# Designing a minibinder for a SnoaL-like domain

The target is a SnoaL-like domain-containing protein from Actinomycetes: MHPDHEKLAAGFVTAITTGDTEALRRLYAPDARIWHNGDATEQTVEENLRTLRWLARNLHDFRYEEIRRDPAAHGYVQRHVLRGRLPDGTAIQVPACLFVTVDGGRITRIEEYADSRATDALRAHAAARRAAREAKG

The starting design is a 70-residue minibinder: MLKRLTKKELYEEAKKVLIEMLDIDENDEYWMKNFRKFFNKNFPEPDDAIYEVKESEYLNIVIYFLIQLH

Computed backbone of the complex, before any changes:
């Protein structure tokens, strides 16, 4: 893998998990776009930073594990498992694959495919509420 | 304490939490469009469906939304 991309990718992960939004802003091109599978619209840098800052402050033991990186024509691909705990103690694990486009030493685009199993608890809870409603009439 | 809410009311309560937590404009198209999509995917019942929920569930809805945007 290109050494400059390896350094960029490591710095990106560190900045995310430490909530260093100034470092993140320097790693992004100003007009970068971030897309997640399921998005209605893409994120701007400032929308992404708002999300990441909140996660870094509120998700306990927020970290990426099982990191694997591969070269791509205009950047790199990263696979990882996002881990942490909610304020109520619930453990979170989200396997994801990010396609990261790099130009001029900055990230210009991210396309992320993440496993939606982290939201299974909401769906199971919604199903239980639906069943209770039906039982009552 | 459980509260009895329609789906519409639950959405509005969770939206208030989102706005406060992220300090965003309630008319921000990005946040409202993506939150609405996330909410409807996870709560597919009609708007007048009735839920019995703790207030802590408003926060959990928002947290899971933000996790999927990561």
């Amino acid at each position: 893998m290109h050494p400059d991309h390896e350094k960029l990718a490591a710095g990106f992960v560190t900045a995310i998990t430490t909530g260093d939004t100034e470092a993140l802003r320097r790693l992004y091109a100003p007009d970068a776009r971030i897309w997640h599978n399921g998005d209605a619209t893409e994120q701007t840098v400032e929308e992404n930073l708002r999300t990441l800052r909140w996660l870094a402050r509120n998700l306990h033991d927020f970290r990426y594990e099982e990191i694997r990186r591969d070269p791509a024509a205009h950047g790199y691909v990263q696979r990882h498992v996002l881990r942490g705990r909610l304020p109520d103690g619930t453990a979170i694990q989200v396997p994801a694959c990010l396609f990261v486009t790099v130009d001029g030493g900055r990230i210009t685009r991210i396309e992320e495919y993440a496993d939606s199993r982290a939201t299974d608890a909401l769906r199971a809870h919604a199903a239980a509420r639906r069943a209770a409603r039906e039982a009552k009439g | 304490m459980l509260k009895r809410l329609t789906k519409k009311e639950l959405y509005e309560e969770a939206k208030k939490v989102l706005i406060e937590m992220l300090d965003i404009d309630e008319n921000d198209e990005y946040w409202m469009k993506n939150f609405r999509k996330f909410f409807n995917k996870n709560f597919p019942e009609p708007d007048d469906a009735i839920y019995e929920v703790k207030e802590s569930e408003y926060l959990n809805i928002v947290i899971y939304f933000l996790i999927q945007l990561h």

The site includes a target helix bearing Glu47, Arg50 and Trp54, the neighbouring Gly38–Thr44 loop, a largely hydrophobic pocket around Leu82 and Ile92, and a second helical surface running from Ala118 to Arg133. All structures and binding effects described here are computed, so they are plausible estimates and not measurements.

## The Trp54 helix and its neighbouring loop

The first design combines Asp23Trp, Trp31Asn and Leu69Ser. In the starting binder, Asp23 grazes target Arg50, Trp31 rests against Glu47 and Arg50, and the Leu69 backbone hydrogen-bonds to His36. The combination is predicted to be severely damaging. The binder can no longer be placed reliably, perhaps in part because a small asparagine cannot cover the surface that tryptophan does.

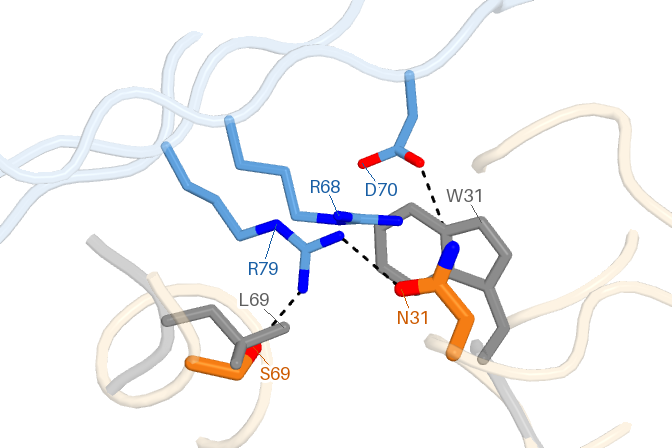
Leu69Ser and Trp31Asn, with the old binder laid onto the new pose, showing old side chains in gray, new ones in orange and target Arg68, Asp70 and Arg79 in blue. Here and below, any dashes link polar atoms that lie close in one sampled model; a bond that most other predictions lack is treated as absent in the text.

Met21Trp, Ile24Asp and Tyr30Asn also build on the starting design, where Met21 touches target Trp54, Ile24 touches Arg50, and Tyr30 lies along Thr41–Gln43 and Glu47, hydrogen-bonding to Gln43. Predicted affinity falls sharply. Trp21 spreads across target Arg50, Thr51 and Trp54, but Asp24 hardly reaches Arg50 and Asn30 has no stable partner. The lost packing may outweigh what the larger ring adds.

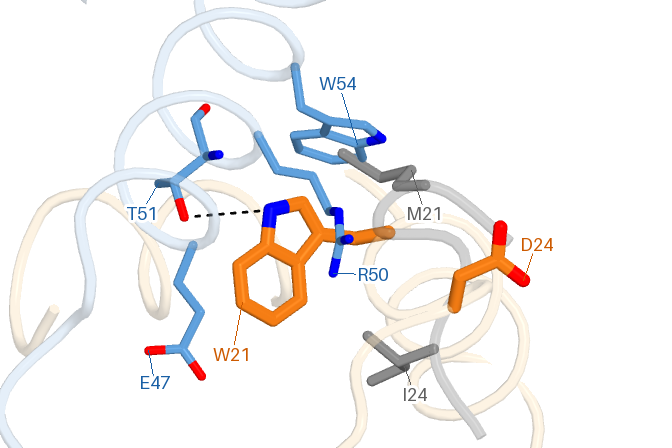
Met21Trp and Ile24Asp with target Glu47, Arg50, Thr51 and Trp54, the old binder overlaid on the new pose.

Tyr30Arg replaces the same tyrosine, alongside Ala49Asp and Ile50Lys at binder loop positions that brush target Arg133. These replacements are expected to enhance affinity, and all three are carried forward. Arg30 forms a salt bridge with target Glu47 and hydrogen-bonds to the Glu42 backbone, while Asp49 and Lys50 make no lasting contact. A positive charge beside this acidic patch is the likeliest explanation, although the arginine is not tested alone.

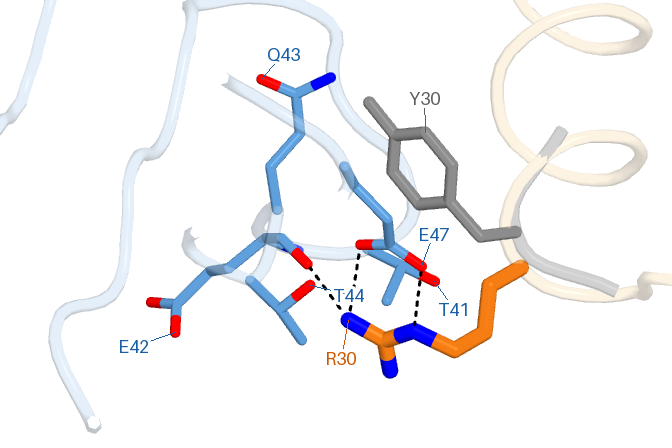
Tyr30Arg with target Thr41, Glu42, Gln43, Thr44 and Glu47.

The best design so far then receives Ile24Asp, Trp31Phe and Asn60Asp. Ile24 leans on target Arg50, Trp31 covers Glu47 and Arg50, and Asn60 hydrogen-bonds to Asp88. The set is predicted to be strongly deleterious, leaving the binder's position uncertain. Asp60 would face a like charge in target Asp88, and the other two replacements would remove nonpolar surface near Arg50; either effect could contribute.

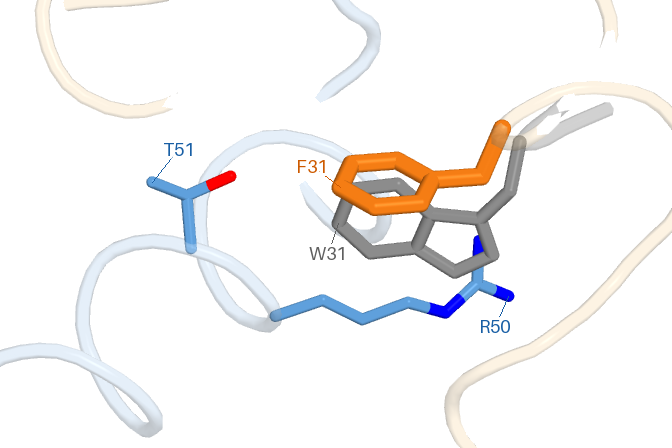
Trp31Phe with target Arg50 and Thr51, the old binder overlaid on the new pose.

## The pocket and its rim

In a design with Asp47Gln, Glu57Arg and Leu66Asp, the original Asp47 skims target Arg130, Glu57 hydrogen-bonds to His125 and pairs with Arg129, and Leu66 sits against Thr51 and Trp54. This is expected to reduce affinity greatly. No dependable binding mode emerges. Plausibly, Arg57 repels target Arg129, while Asp66 brings a charge that is costly to bury beside the tryptophan.

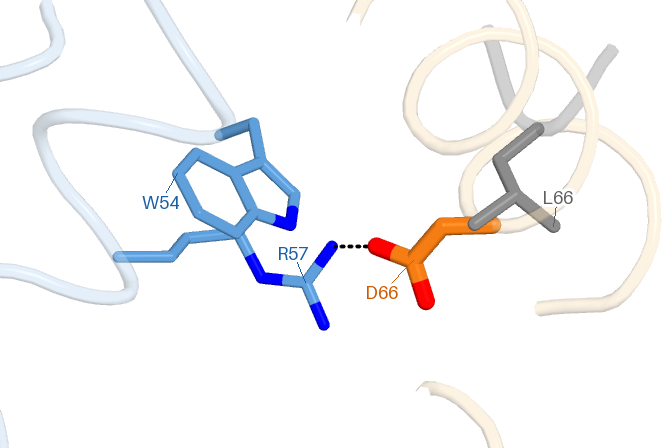
Leu66Asp with target Trp54 and Arg57, the old binder overlaid on the new pose.

Asp47Glu and Leu69Pro alter that same light contact with target Arg130 and the leucine that touches His36 and bonds to it through the backbone. Predicted affinity falls steeply. The binder adopts a different pose, with Glu47 free of steady contacts and Pro69 just reaching target Glu66. Proline lacks an amide hydrogen and restricts the backbone, so it may distort the end of the binder's third helix.

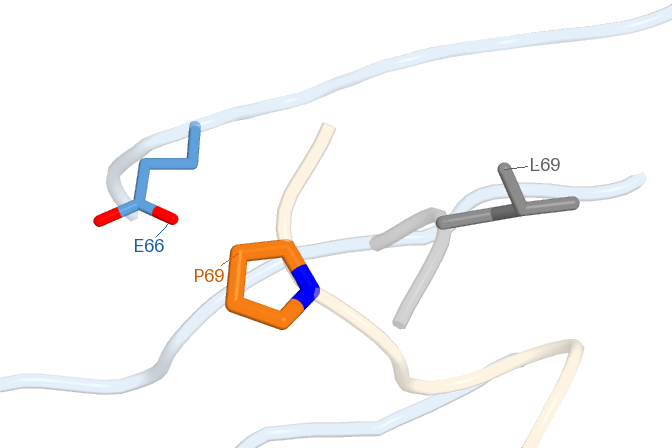
Leu69Pro with target Glu66, the old binder overlaid on the new pose.

Another design carries Asn34Ser, Ile61Phe and Ile67Thr. Asn34 hydrogen-bonds to the backbone of target Ala40 and Thr41, Ile61 lightly touches Leu122, and Ile67 meets Ile92. Together the replacements are predicted to be highly damaging, and the modelled pose is unreliable. Serine may be too short to reach the loop, and threonine puts a hydroxyl into hydrophobic surroundings, but their effects cannot be separated from that of Phe61.

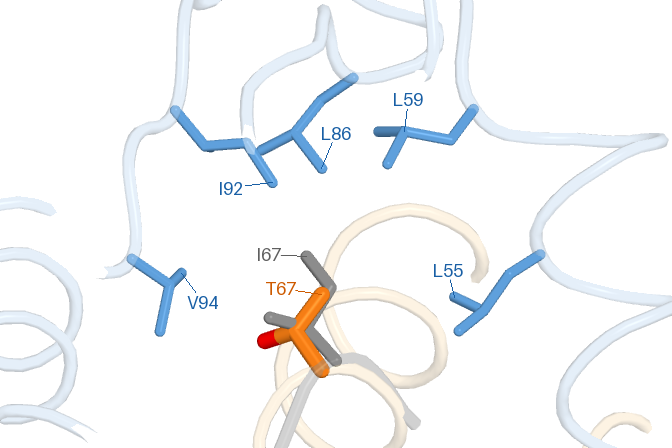
Ile67Thr with target Leu55, Leu59, Leu86, Ile92 and Val94.

Ile63Ala and Tyr64Leu change neighbours in the binder's third helix. Ile63 contacts target Trp54, Leu86 and Pro87, while Tyr64 contacts Leu86, Ala118, Thr119 and Leu122. The pair is predicted to be advantageous and becomes part of the best design so far. Ala63 keeps target Trp54, Leu64 keeps Ala118, Thr119 and Leu122, and binder Leu59 now reaches Pro87. Smaller nonpolar side chains may let the helix settle more comfortably, though neither replacement can be credited alone.

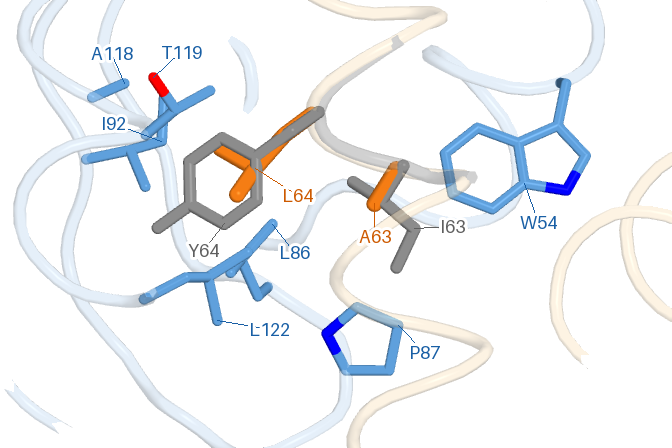
Tyr64Leu and Ile63Ala with target Trp54, Leu86, Pro87, Ile92, Ala118, Thr119 and Leu122.

## Trp54 and the Ala118–Arg133 surface

Leu22Val shortens a side chain resting on target Trp54, while Tyr51Arg and Val53Ile change binder strand residues that graze Ala126 and Arg129, respectively. The design is expected to reduce affinity substantially. Its placement is too uncertain to supply an explanation. Valine's shorter reach and lower helix propensity might matter, as might an added positive charge near the target's arginines.

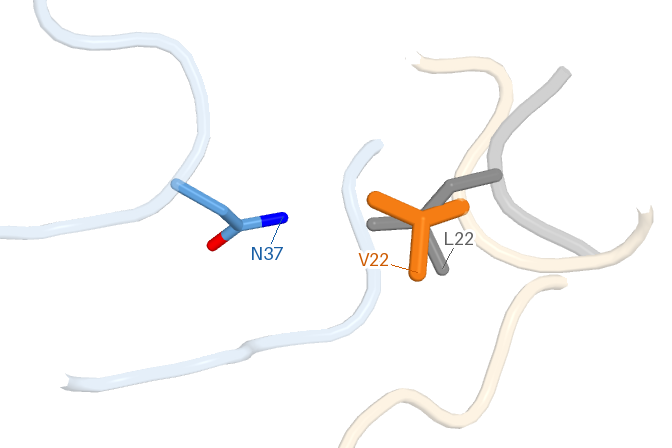
Leu22Val with target Asn37, the old binder overlaid on the new pose.

Met21Gln is paired with Arg30Leu. Met21 lies against target Trp54, and Arg30 has its Glu47 salt bridge plus hydrogen bonds to Thr41 and the Glu42 backbone. Predicted affinity falls by a wide margin. Gln21 still touches target Trp54 and adds a hydrogen bond to it, whereas Leu30 only packs against Thr41 and Glu47. Losing arginine's polar interactions is a likely cost, and a more polar residue at 21 may be another.

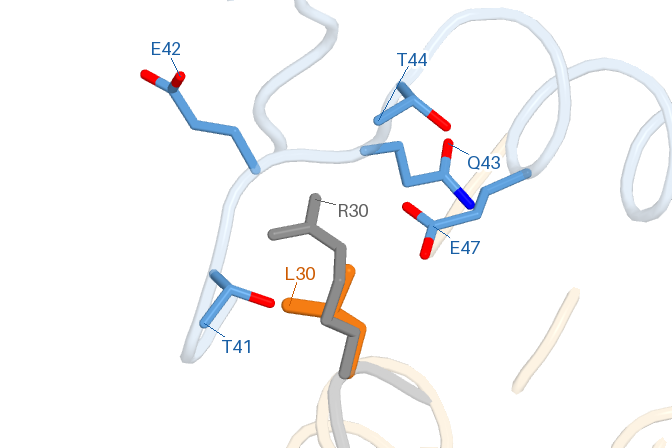
Arg30Leu with target Thr41–Thr44 and Glu47.

With Asn34Asp and Phe43Arg, the affected contacts are asparagine's hydrogen bonds to the backbone of target Ala40 and Thr41, and phenylalanine's packing against Leu122. The result is predicted to be severely deleterious, with no well-defined complex. Aspartate cannot donate hydrogen bonds as the amide does, and arginine would put a charge on a hydrophobic spot near target Arg123, so both are suspects.

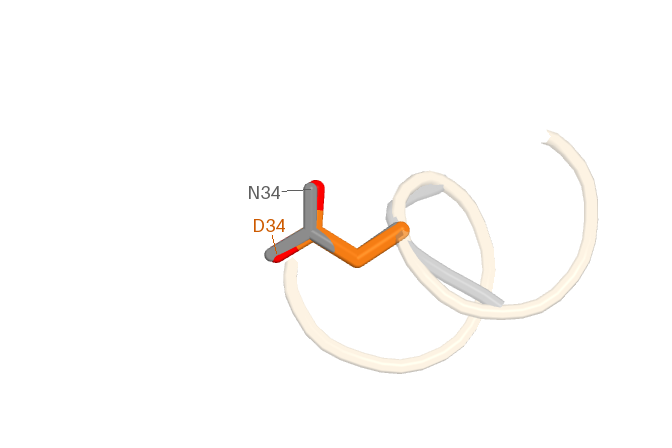
Asn34Asp, with the old binder overlaid on the new pose.

## The Gly38–Thr44 loop

Trp31His, Asn34Lys and Leu69Phe come together in one design. Beforehand, Trp31 covers target Glu47 and Arg50, Asn34 holds the Ala40–Thr41 backbone, and Leu69 engages His36. A large fall in affinity is predicted. No trustworthy pose is available to show why, although a smaller ring at 31 and a long, charged side chain at 34 could both unsettle the binder's second helix.

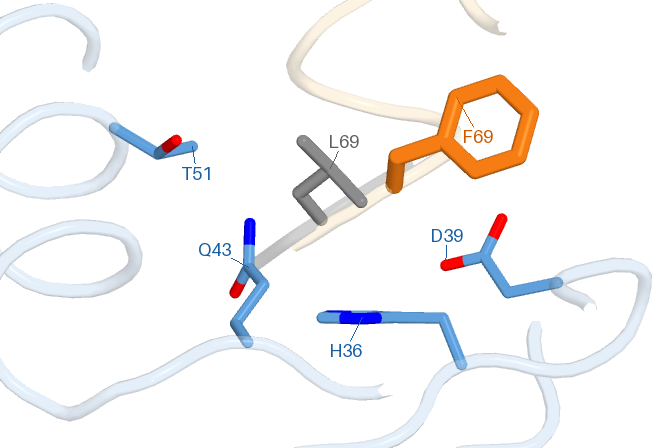
Leu69Phe with target His36, Asp39, Gln43 and Thr51.

Arg30His and Lys37Phe replace the binder's partner for target Glu47 and a lysine that lies along Gly38–Ala40, hydrogen-bonding to the backbone of Gly38 and Asp39. They are predicted to be very damaging. His30 preserves the hydrogen bonds to target Thr41 and Glu42 but not the salt bridge, and Phe37 touches Gly38 and Ala40 without bonding to them. Binder Asp48 also loses a salt bridge to Arg130. This acidic region probably prefers positively charged donors to rings.

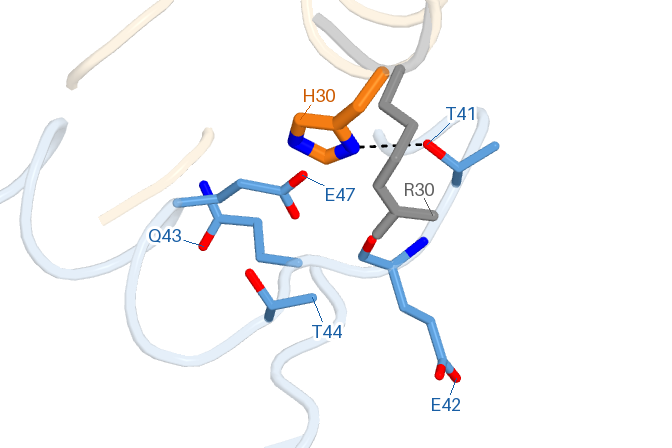
Arg30His with target Thr41–Thr44 and Glu47.

Arg30Val changes that arginine again, now with Lys33Leu, where lysine brushes target Ala40, and Ala63Val, where alanine touches Trp54. The trio is expected to reduce affinity sharply, and the binder has no convincing placement. Val30 cannot form the salt bridge, which may contribute. Bulk at 63 is a poor explanation by itself, since earlier designs dock with the larger isoleucine there.

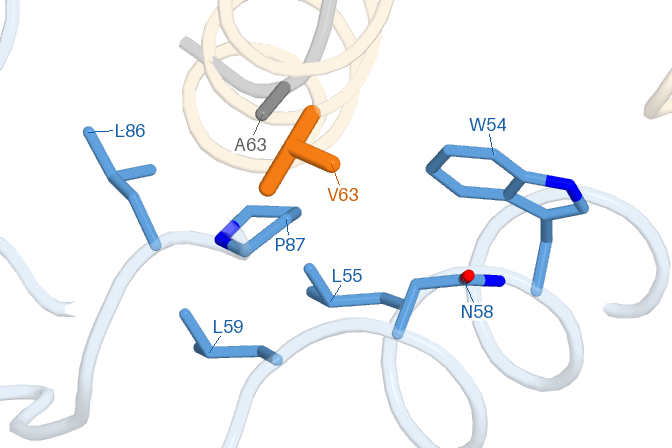
Ala63Val with target Trp54, Leu55, Asn58, Leu59, Leu86 and Pro87.

Arg30Tyr returns the starting residue to the position facing target Glu47, and Asn60Ser changes the hydrogen-bond partner of target Asp88. Predicted affinity falls a long way. Tyr30 regains its packing along the target loop and its bond to Gln43, while Ser60 bonds to both the side chain and backbone of Asp88. Because serine keeps its partner, the missing charge at 30 seems the likelier cause.

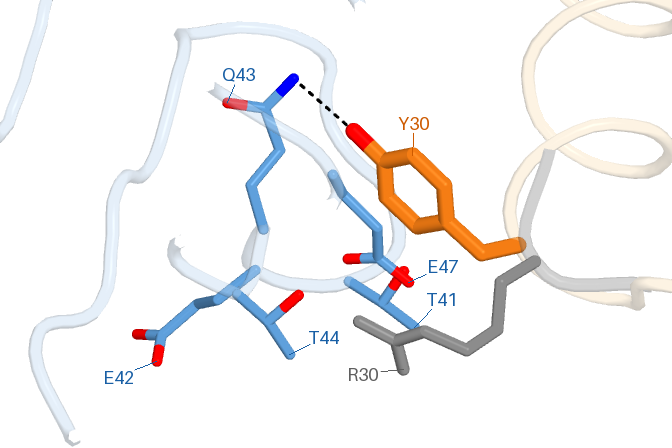
Arg30Tyr with target Thr41–Thr44 and Glu47.

Leu22Glu and Lys37Leu involve the leucine beside target Trp54 and the lysine bonded to the Gly38–Asp39 backbone. This pairing is predicted to be strongly deleterious. Glu22 touches target Arg50 instead, Leu37 has no persistent contact, and binder Asn34 loses its hydrogen bonds to the loop backbone. The lysine may therefore help hold the second helix against the loop, although the lost Trp54 contact could also matter.

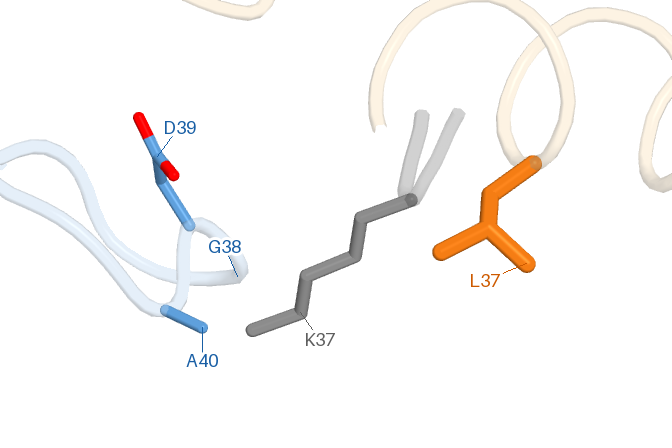
Lys37Leu with target Gly38, Asp39 and Ala40.

## His36 and the pocket interior

Leu69Asn and His70Leu alter the binder's C-terminus. Leu69 touches target His36 and bonds to it through the backbone; His70 lies against target Tyr64, Leu82 and Glu112 and hydrogen-bonds to His80 and Glu112. The replacements are expected to reduce affinity greatly. Both new residues make backbone hydrogen bonds to target His36, with Asn69 also reaching Gln43 and Leu70 reaching Asn48. Leu70 nestles among target Leu52, Leu55, Phe62 and Leu82. These gains apparently do not repay the loss of histidine's polar bonds and the packing against His36.

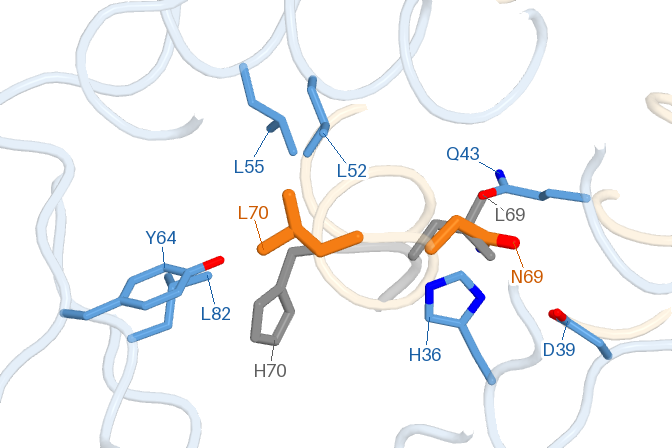
His70Leu and Leu69Asn with target His36, Asp39, Gln43, Leu52, Leu55, Tyr64 and Leu82.

## The whole interface

The best design overall carries Tyr30Arg, Ala49Asp, Ile50Lys, Ile63Ala and Tyr64Leu. Its interface is modelled with confidence, and its predicted binding is far better than that of the starting design.

Its sequence is: MLKRLTKKELYEEAKKVLIEMLDIDENDERWMKNFRKFFNKNFPEPDDDKYEVKESEYLNIVALFLIQLH

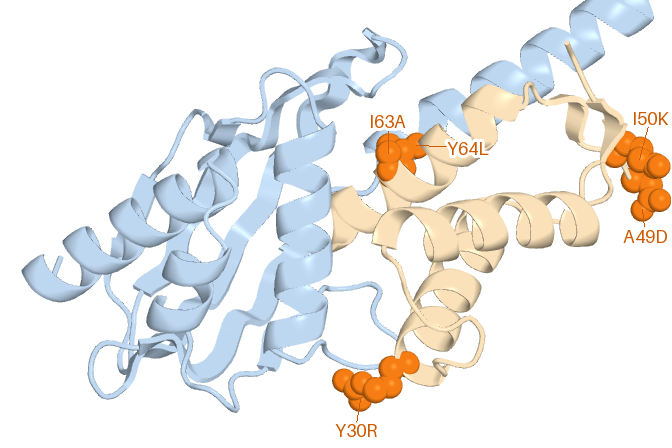
The final complex, with the target in pale blue, the binder in pale orange and side chains that differ from the start as orange spheres.

Along the target's Gly38–Glu47 stretch, the predictions favor hydrogen-bond donors: binder Arg30 to pair with Glu47, and Asn34 and Lys37 to hold the loop backbone. Over target Arg50 and Trp54 they favor nonpolar cover from binder Met21, Leu22, Ile24, Trp31 and Leu66.

At the pocket, the preferred binder combines a small Ala63 with aliphatic Leu64 and Ile67. Leu69 sits beside target His36, and His70 reaches the polar groups of target His80 and Glu112. Acidic binder residues Asp48, Glu52 and Glu57 complement the target's Arg129, Arg130 and Arg133.

The predictions argue against removing the positive charges at binder positions 30 and 37, putting polar or charged groups on the hydrophobic contacts, introducing like charges opposite target Asp88 or Arg129, and placing proline at binder position 69. Every design changes several residues at once, so each preference for a single position remains an inference.